# Changing a minibinder against a Methylobacterium helix-turn-helix regulator

The target is a helix-turn-helix transcriptional regulator from Methylobacterium, or possibly one domain of it.

Target sequence: MHTNFMEARYTACEYVAMPQVSLPADRKEEIASRVRVLRKAYFETQVAAAGRCQVSTNTWNHYEKGRSPPSDPVMMKLKVLHGITRDWIMDGSLYGMPPDTQERLLKTPDPGTRSNRRRDAEKTSA

Starting 63-residue minibinder: MLYTPQEIYDLVEDMIDELTDELDRKYGPEAPDGEADETNEEYQELVSLIKISDFFERDILPQ

Predicted structure:
């Protein structure tokens, strides 16, 4: 019924001091992937996305590279501009997202990062 | 000639990753403030690389 893989994985993490719990690397990459997807779906360039969200281009670079998740003000702007929800960005949930937004995001491929393309290229060992 | 447009794009992305890491070590891992793009020469260099990446993605590489 509900997916519980996120719940199970994070239960043990609650043993760490709560205000300082770091996001797992896999989750940071999942969030970054969705940021790249929404950028490709709705903005011509990283510079344009940064400008519309009123952050520096260097800040946007951090989001797409998984160095930090988008801030709450940025996520609010993305919701106002395009209907993209915080729950989708952070958790991949489609709940509360307009159907047209869902369809556009789901059909847009992640452009990926250099690290992803390097791992894929290493499969040519045959 | 050894470089395709994709290979050049990949080299630019490598440079972005390396400079991002260097600046995070120097100034901390937090996202830089909004004025860094205008006032810090090293972040300006990173913005220039990002603009090149944007150009390749939009105008050079297959859509």

The target's site has a polar center, running from S56 to H62, with T45, Q46 and V47 alongside. Around it lie the positively charged R39, K40, K65, R67, R114, R117 and R118.

Initially, the binder's helix 1 pairs acidic residues with K65 and several of those arginines. Helix 2 and the following loop meet the center, and helix 3 extends from there to R39 and K40.

All structures and outcomes here are computed predictions, not experimental measurements. Each variant is built on and compared with the reference, the best design so far.

## A31Y/P32N/I50N

With A31Y/P32N/I50N, the binder likely ranks far below the reference. No reliable pose emerges, so the new contacts are unknown. In the reference, binder A31 has no lasting partner, P32 rests on target N58 and H62, and I50 on target Q46, T57 and N61. Two polar asparagines may replace that packing poorly.

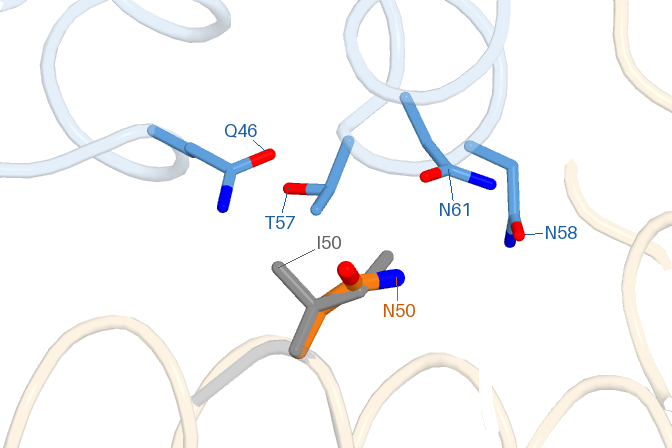
I50N, laid onto the reference pose near target Q46, T57 and N61, with the old side chain gray, the new one orange and target residues blue. In every panel, a dashed line is a polar contact in that particular model; some don't hold up in repeat predictions, and the text doesn't count them.

## D14L/I50P/E57D

With D14L/I50P/E57D, predicted binding weakens sharply. Again the complex cannot be modelled with confidence. Leucine cannot form D14's salt bridges to target R114 and R118, and aspartate shortens the side chain reaching target R39 and K40. Proline, lacking a backbone NH, may also disrupt helix 3.

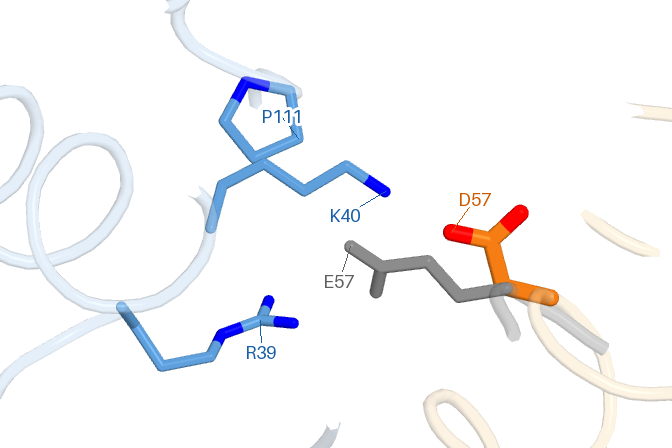
E57D, laid onto the reference pose near target R39, K40 and P111.

## D37E/Y43V/I50L

The D37E/Y43V/I50L variant is a weaker predicted binder than the reference. Binder E37 trades a hydrogen bond with target N58 for one with T57, and V43 loses tyrosine's contacts with N58. Binder L50 still touches target T57 and N61 but leaves Q46. A looser hold on the center could explain the decline.

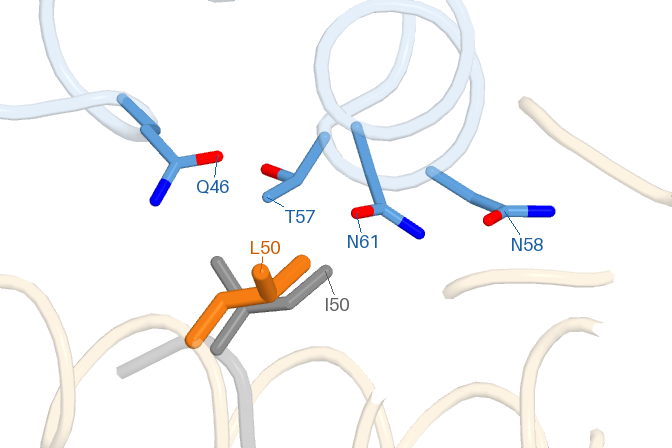
I50L beside target Q46, T57, N58 and N61.

## A31P/D33G

With A31P/D33G, the binder likely ranks alongside the reference, which is kept. Binder P31 adds a contact with target T59, while position 33 only grazes target S56 before and after. Neither original side chain seems to contribute much here.

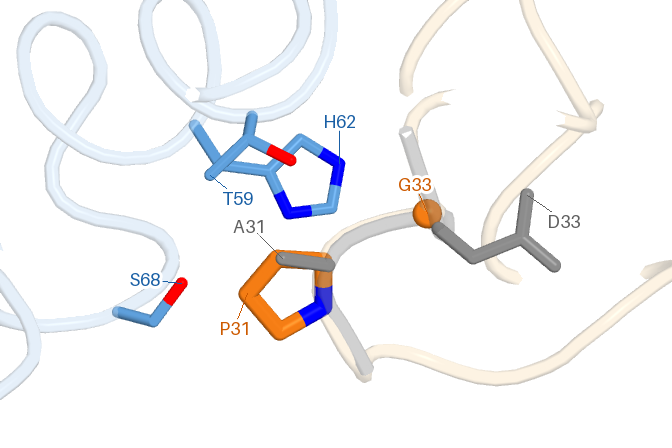
A31P/D33G near target T59, H62 and S68.

## A31H/D54W/R58Y

With A31H/D54W/R58Y, computed binding weakens greatly. There is no dependable pose to inspect. In the reference, binder R58 lies against target T45, and D54 hydrogen-bonds to the backbone of target Q46 and V47. A small carboxylate suits backbone NH groups, and bulky tryptophan cannot accept those bonds, although this variant does not isolate that effect.

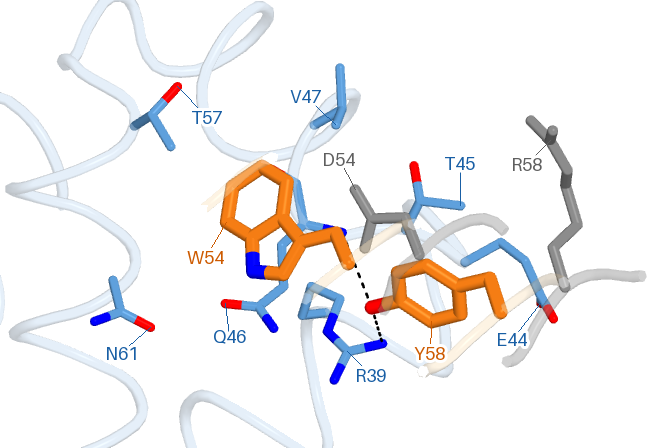
D54W/R58Y near target R39, E44, T45, Q46 and V47.

## D33N/I50M/R58Y

D33N/I50M/R58Y is expected to bind far more weakly than the reference. Binder N33 stays marginal, M50 loses target Q46, and Y58 leaves target T45 to hydrogen-bond with R39 and the E44 backbone. The pose shifts, and binder D14 loses target R114. New bonds at one end may come at the expense of the other.

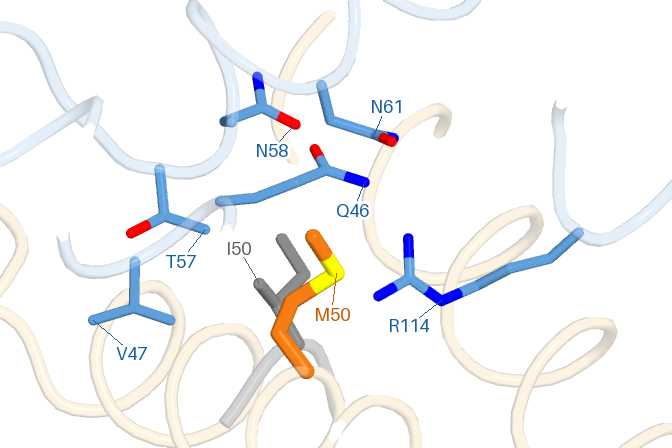
I50M beside target Q46, T57, N58 and N61.

## D24F/L46F

With D24F/L46F, the binder likely falls far below the reference. Binder F24 forfeits a hydrogen bond to target H62 and a salt bridge to R67. Binder F46 spreads from target N58 onto T57 and N61, while binder D37 loses its bonds to T57 and N58. Extra hydrophobic contact appears to be poor compensation on this polar surface.

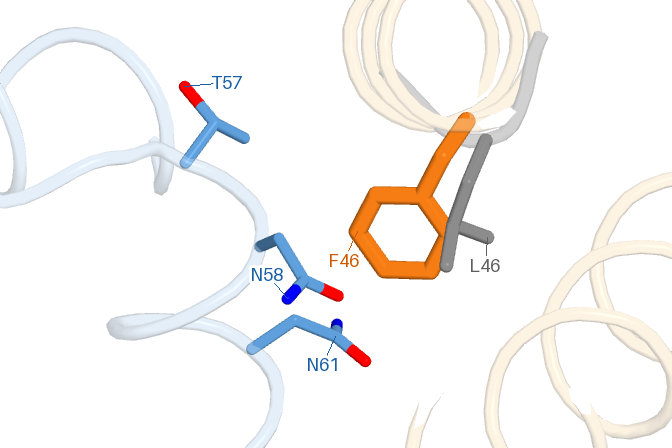
L46F against target T57, N58 and N61.

## T20S/D24K/P32F

With T20S/D24K/P32F, predicted binding drops steeply. Binder S20 swaps a hydrogen bond to target N61 for contact with R67, and F32 leaves target N58, T59 and H62 for a backbone bond to S56. Binder K24 loses both of aspartate's partners, plausibly because a positive charge is unwelcome beside target R67.

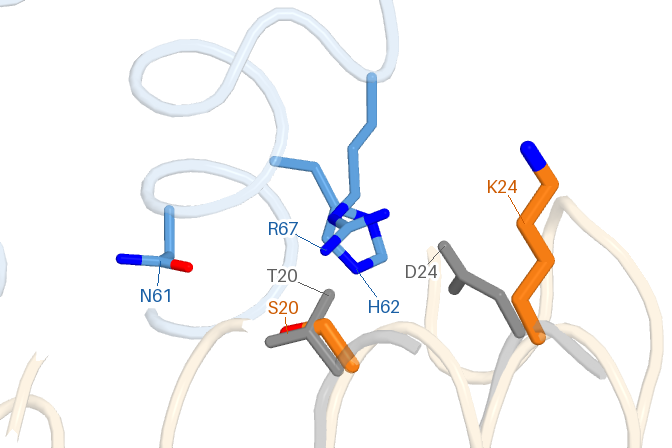
T20S/D24K near target N61, H62 and R67.

## G34N/E57Q

G34N/E57Q is predicted to bind as well as the reference, which stays. Position 34 loses only a glancing contact with target S56. Binder Q57 replaces salt bridges to target R39 and K40 with a hydrogen bond to R39. The charge may be dispensable, or new bonds from binder P32 and D33 may compensate.

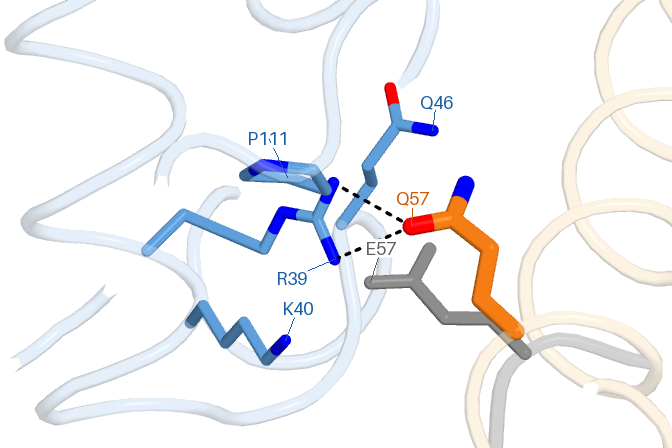
E57Q near target R39, K40 and Q46.

## D14F/T20K/L46K

With D14F/T20K/L46K, the binder likely ranks below the reference. Binder F14 loses target R114 and R118, and K20 gives up target N61 to sit against H62, close to the like-charged R67. Binder K46 keeps target N58 and bonds to H62, but binder D24 loses that histidine. Added positive charge probably suits this basic site poorly.

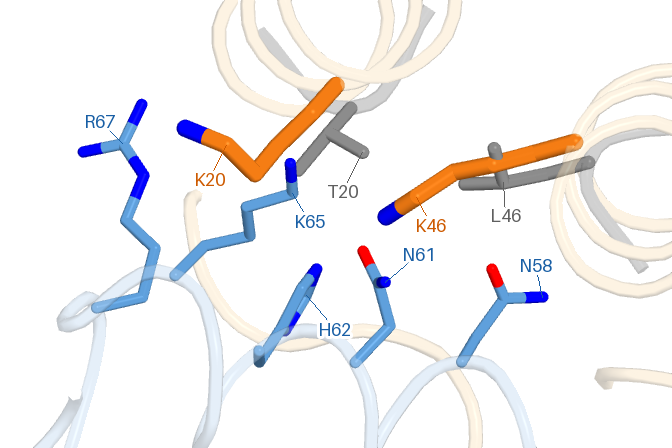
L46K and T20K near target N58, N61, H62 and R67.

## D21N/D24F/E57N

With D21N/D24F/E57N, modelled binding weakens. Both salt bridges to target R67 disappear, leaving a hydrogen bond from binder N21 and packing from F24, which also loses the bond to target H62. Binder N57 hardly reaches target R39. Removing three acids at once plausibly costs too much electrostatic attraction.

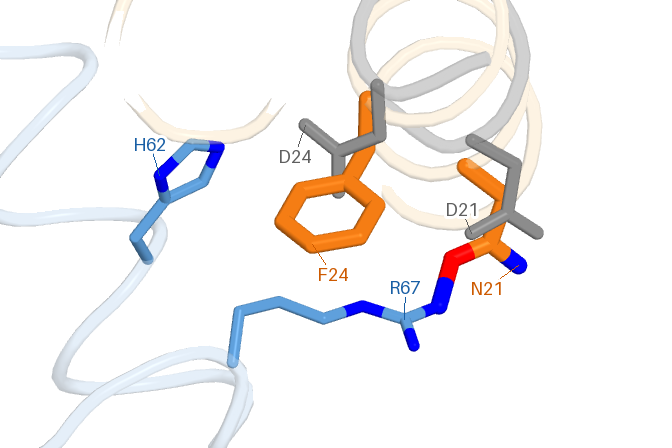
D24F and D21N near target H62 and R67.

## T20S/G34P

T20S/G34P is an equally effective predicted binder and does not displace the reference. Binder S20 loses the hydrogen bond to target N61, and P34 brushes target S56 as glycine does. That bond seems optional, suggesting that serine was not the main problem in T20S/D24K/P32F.

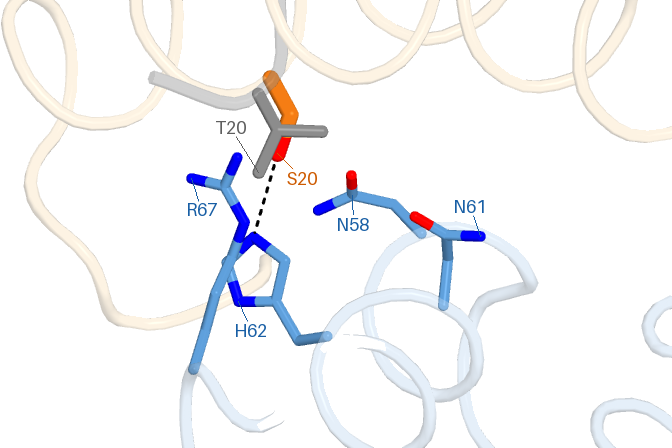
T20S near target N61, H62 and R67.

## D10Q/T20Q/Y43K

With D10Q/T20Q/Y43K, the binder likely ranks level with the reference, which is retained. The pose shifts, and binder positions 10 and 14 lose their salt bridges to target R114, R117 and R118. Binder K43 keeps the backbone bond to target N58, while Q20 keeps target N61 and adds H62 and R67. These contacts, with new ones from binder Q6 and E30, may offset the losses.

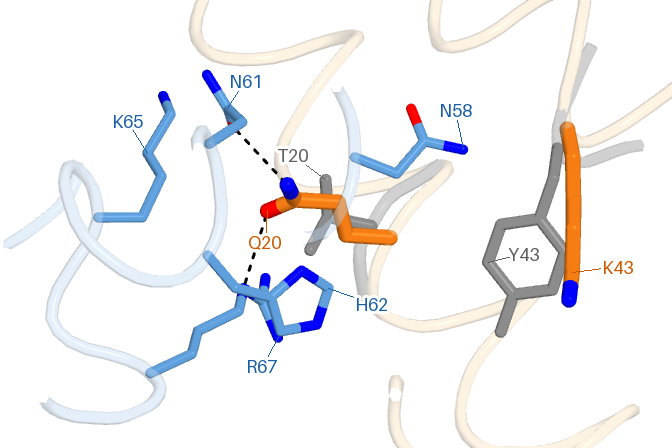
T20Q and Y43K near target N58, N61, H62 and R67.

## Y9R/L11I/T20Q

With Y9R/L11I/T20Q, predicted binding declines. Binder Q20 gains the same contacts as in the previous variant, and position 11 stays off the interface. Binder R9 loses tyrosine's packing against target R117. Repulsion between the arginines is possible, as is an effect of I11 on the binder's fold.

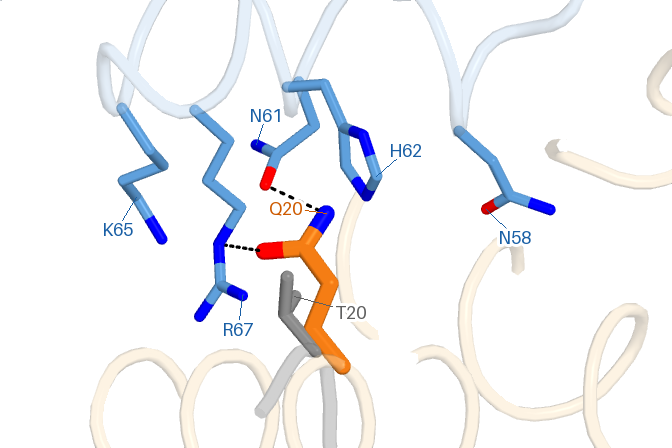
T20Q beside target N61, H62 and R67.

## P29A/A31L/Q63Y

P29A/A31L/Q63Y is a weaker predicted binder than the reference. Binder A29 gains a backbone bond to target H62, L31 newly touches target N58 and H62, and position 63 remains peripheral near target K40. Binder D37 loses its bond to the target T57 backbone, but so it does in the neutral G34N/E57Q. The contacts leave this result unexplained.

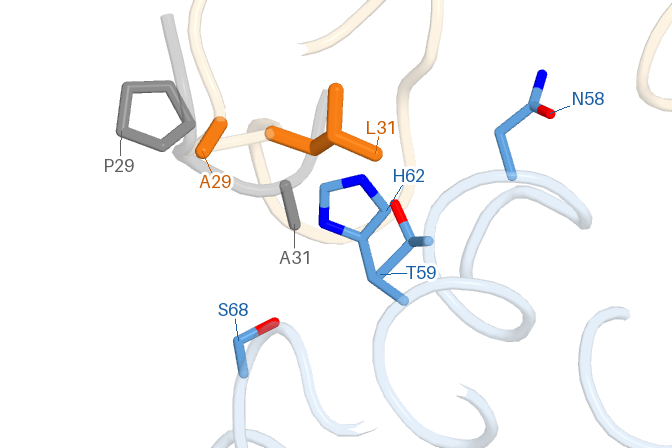
A31L and P29A near target N58, T59 and H62.

## P32F/V47T/R58K

With P32F/V47T/R58K, the binder likely ranks above the reference, and all three changes carry forward. Binder F32 covers target N58, T59 and H62, and K58 settles against target E44. At binder position 47, threonine trades valine's packing on target T57 for side-chain and backbone hydrogen bonds to N58.

Threonine has nearly valine's shape but adds a hydroxyl, a good match for an asparagine. Still, no change is isolated, and P32F also appeared in a much weaker predicted binder, so its value may depend on its neighbors.

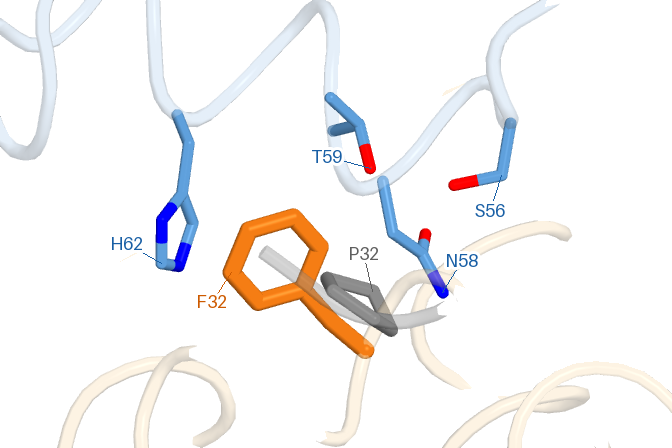
P32F near target S56, N58, T59 and H62.

## F32M/A36Q

With F32M/A36Q, predicted binding improves, and this variant becomes the reference. Binder M32 keeps the packing on target N58 and H62 and forms a backbone bond to T59. Where alanine had no lasting contact, Q36 hydrogen-bonds to target S56, N58 and T59. Binder D33 moves from target S56 and T59 to H62 and S68.

Glutamine's amide both donates and accepts hydrogen bonds, which suits this cluster, and flexible methionine may leave it room.

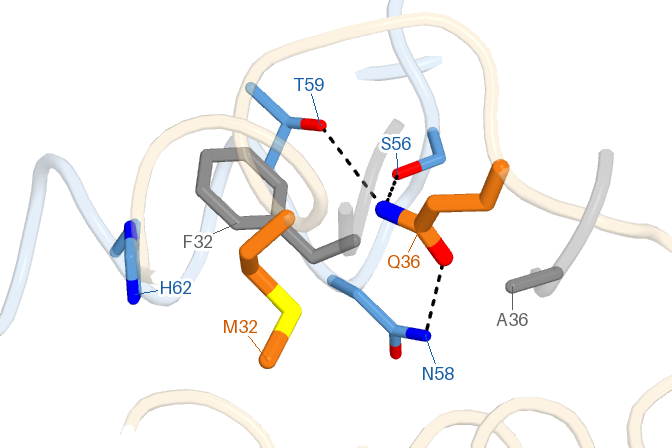
F32M/A36Q beside target S56, N58, T59 and H62.

## D17E/L46D/K58Y

D17E/L46D/K58Y is a far weaker predicted binder than the reference. No trustworthy pose is found. In the reference, binder D17 pairs with target K65, L46 rests on target N58, and K58 on target E44 and T45. Glutamate preserves the charge at 17, so aspartate in a packing position or bulky tyrosine at 58 seems the likelier cause.

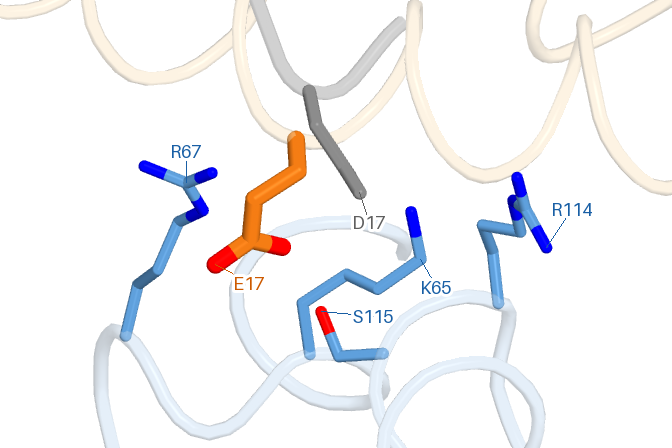
D17E, laid onto the reference pose near target K65, R67 and R114.

## What this target wants from a binder

The best design carries P32M/A36Q/V47T/R58K. It ranks far above the start in predicted binding, with a confidently modelled interface.

Final sequence: MLYTPQEIYDLVEDMIDELTDELDRKYGPEAMDGEQDETNEEYQELTSLIKISDFFEKDILPQ

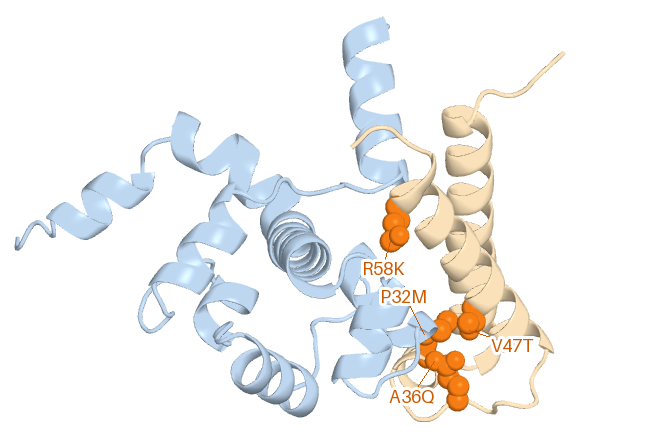
The final complex, with the target pale blue, the binder pale orange and side chains that differ from the start as orange spheres.

The predictions favor polar side chains around target S56, N58 and T59, supplied by binder Q36 and T47. Beside them, they favor moderate hydrophobic packing from binder M32, L46 and I50. Binder D54 provides a small acceptor for the backbone of target Q46 and V47, and K58 lies along target E44 and T45.

They also favor an acidic helix 1, with binder D10 and D14 facing target R114, E13 and D17 facing K65, and D21 and D24 facing R67. Some variation is tolerated: binder position 20 accepts serine or glutamine, and positions 10 and 57 accept glutamine in the combinations tried.

The predictions discourage replacing binder D24, L46 or I50, or putting hydrophobic residues at 14. They also count against large aromatics at 54 or 58 and positive charges facing the target's arginines. Because every variant combines changes, these preferences are inferences rather than isolated effects.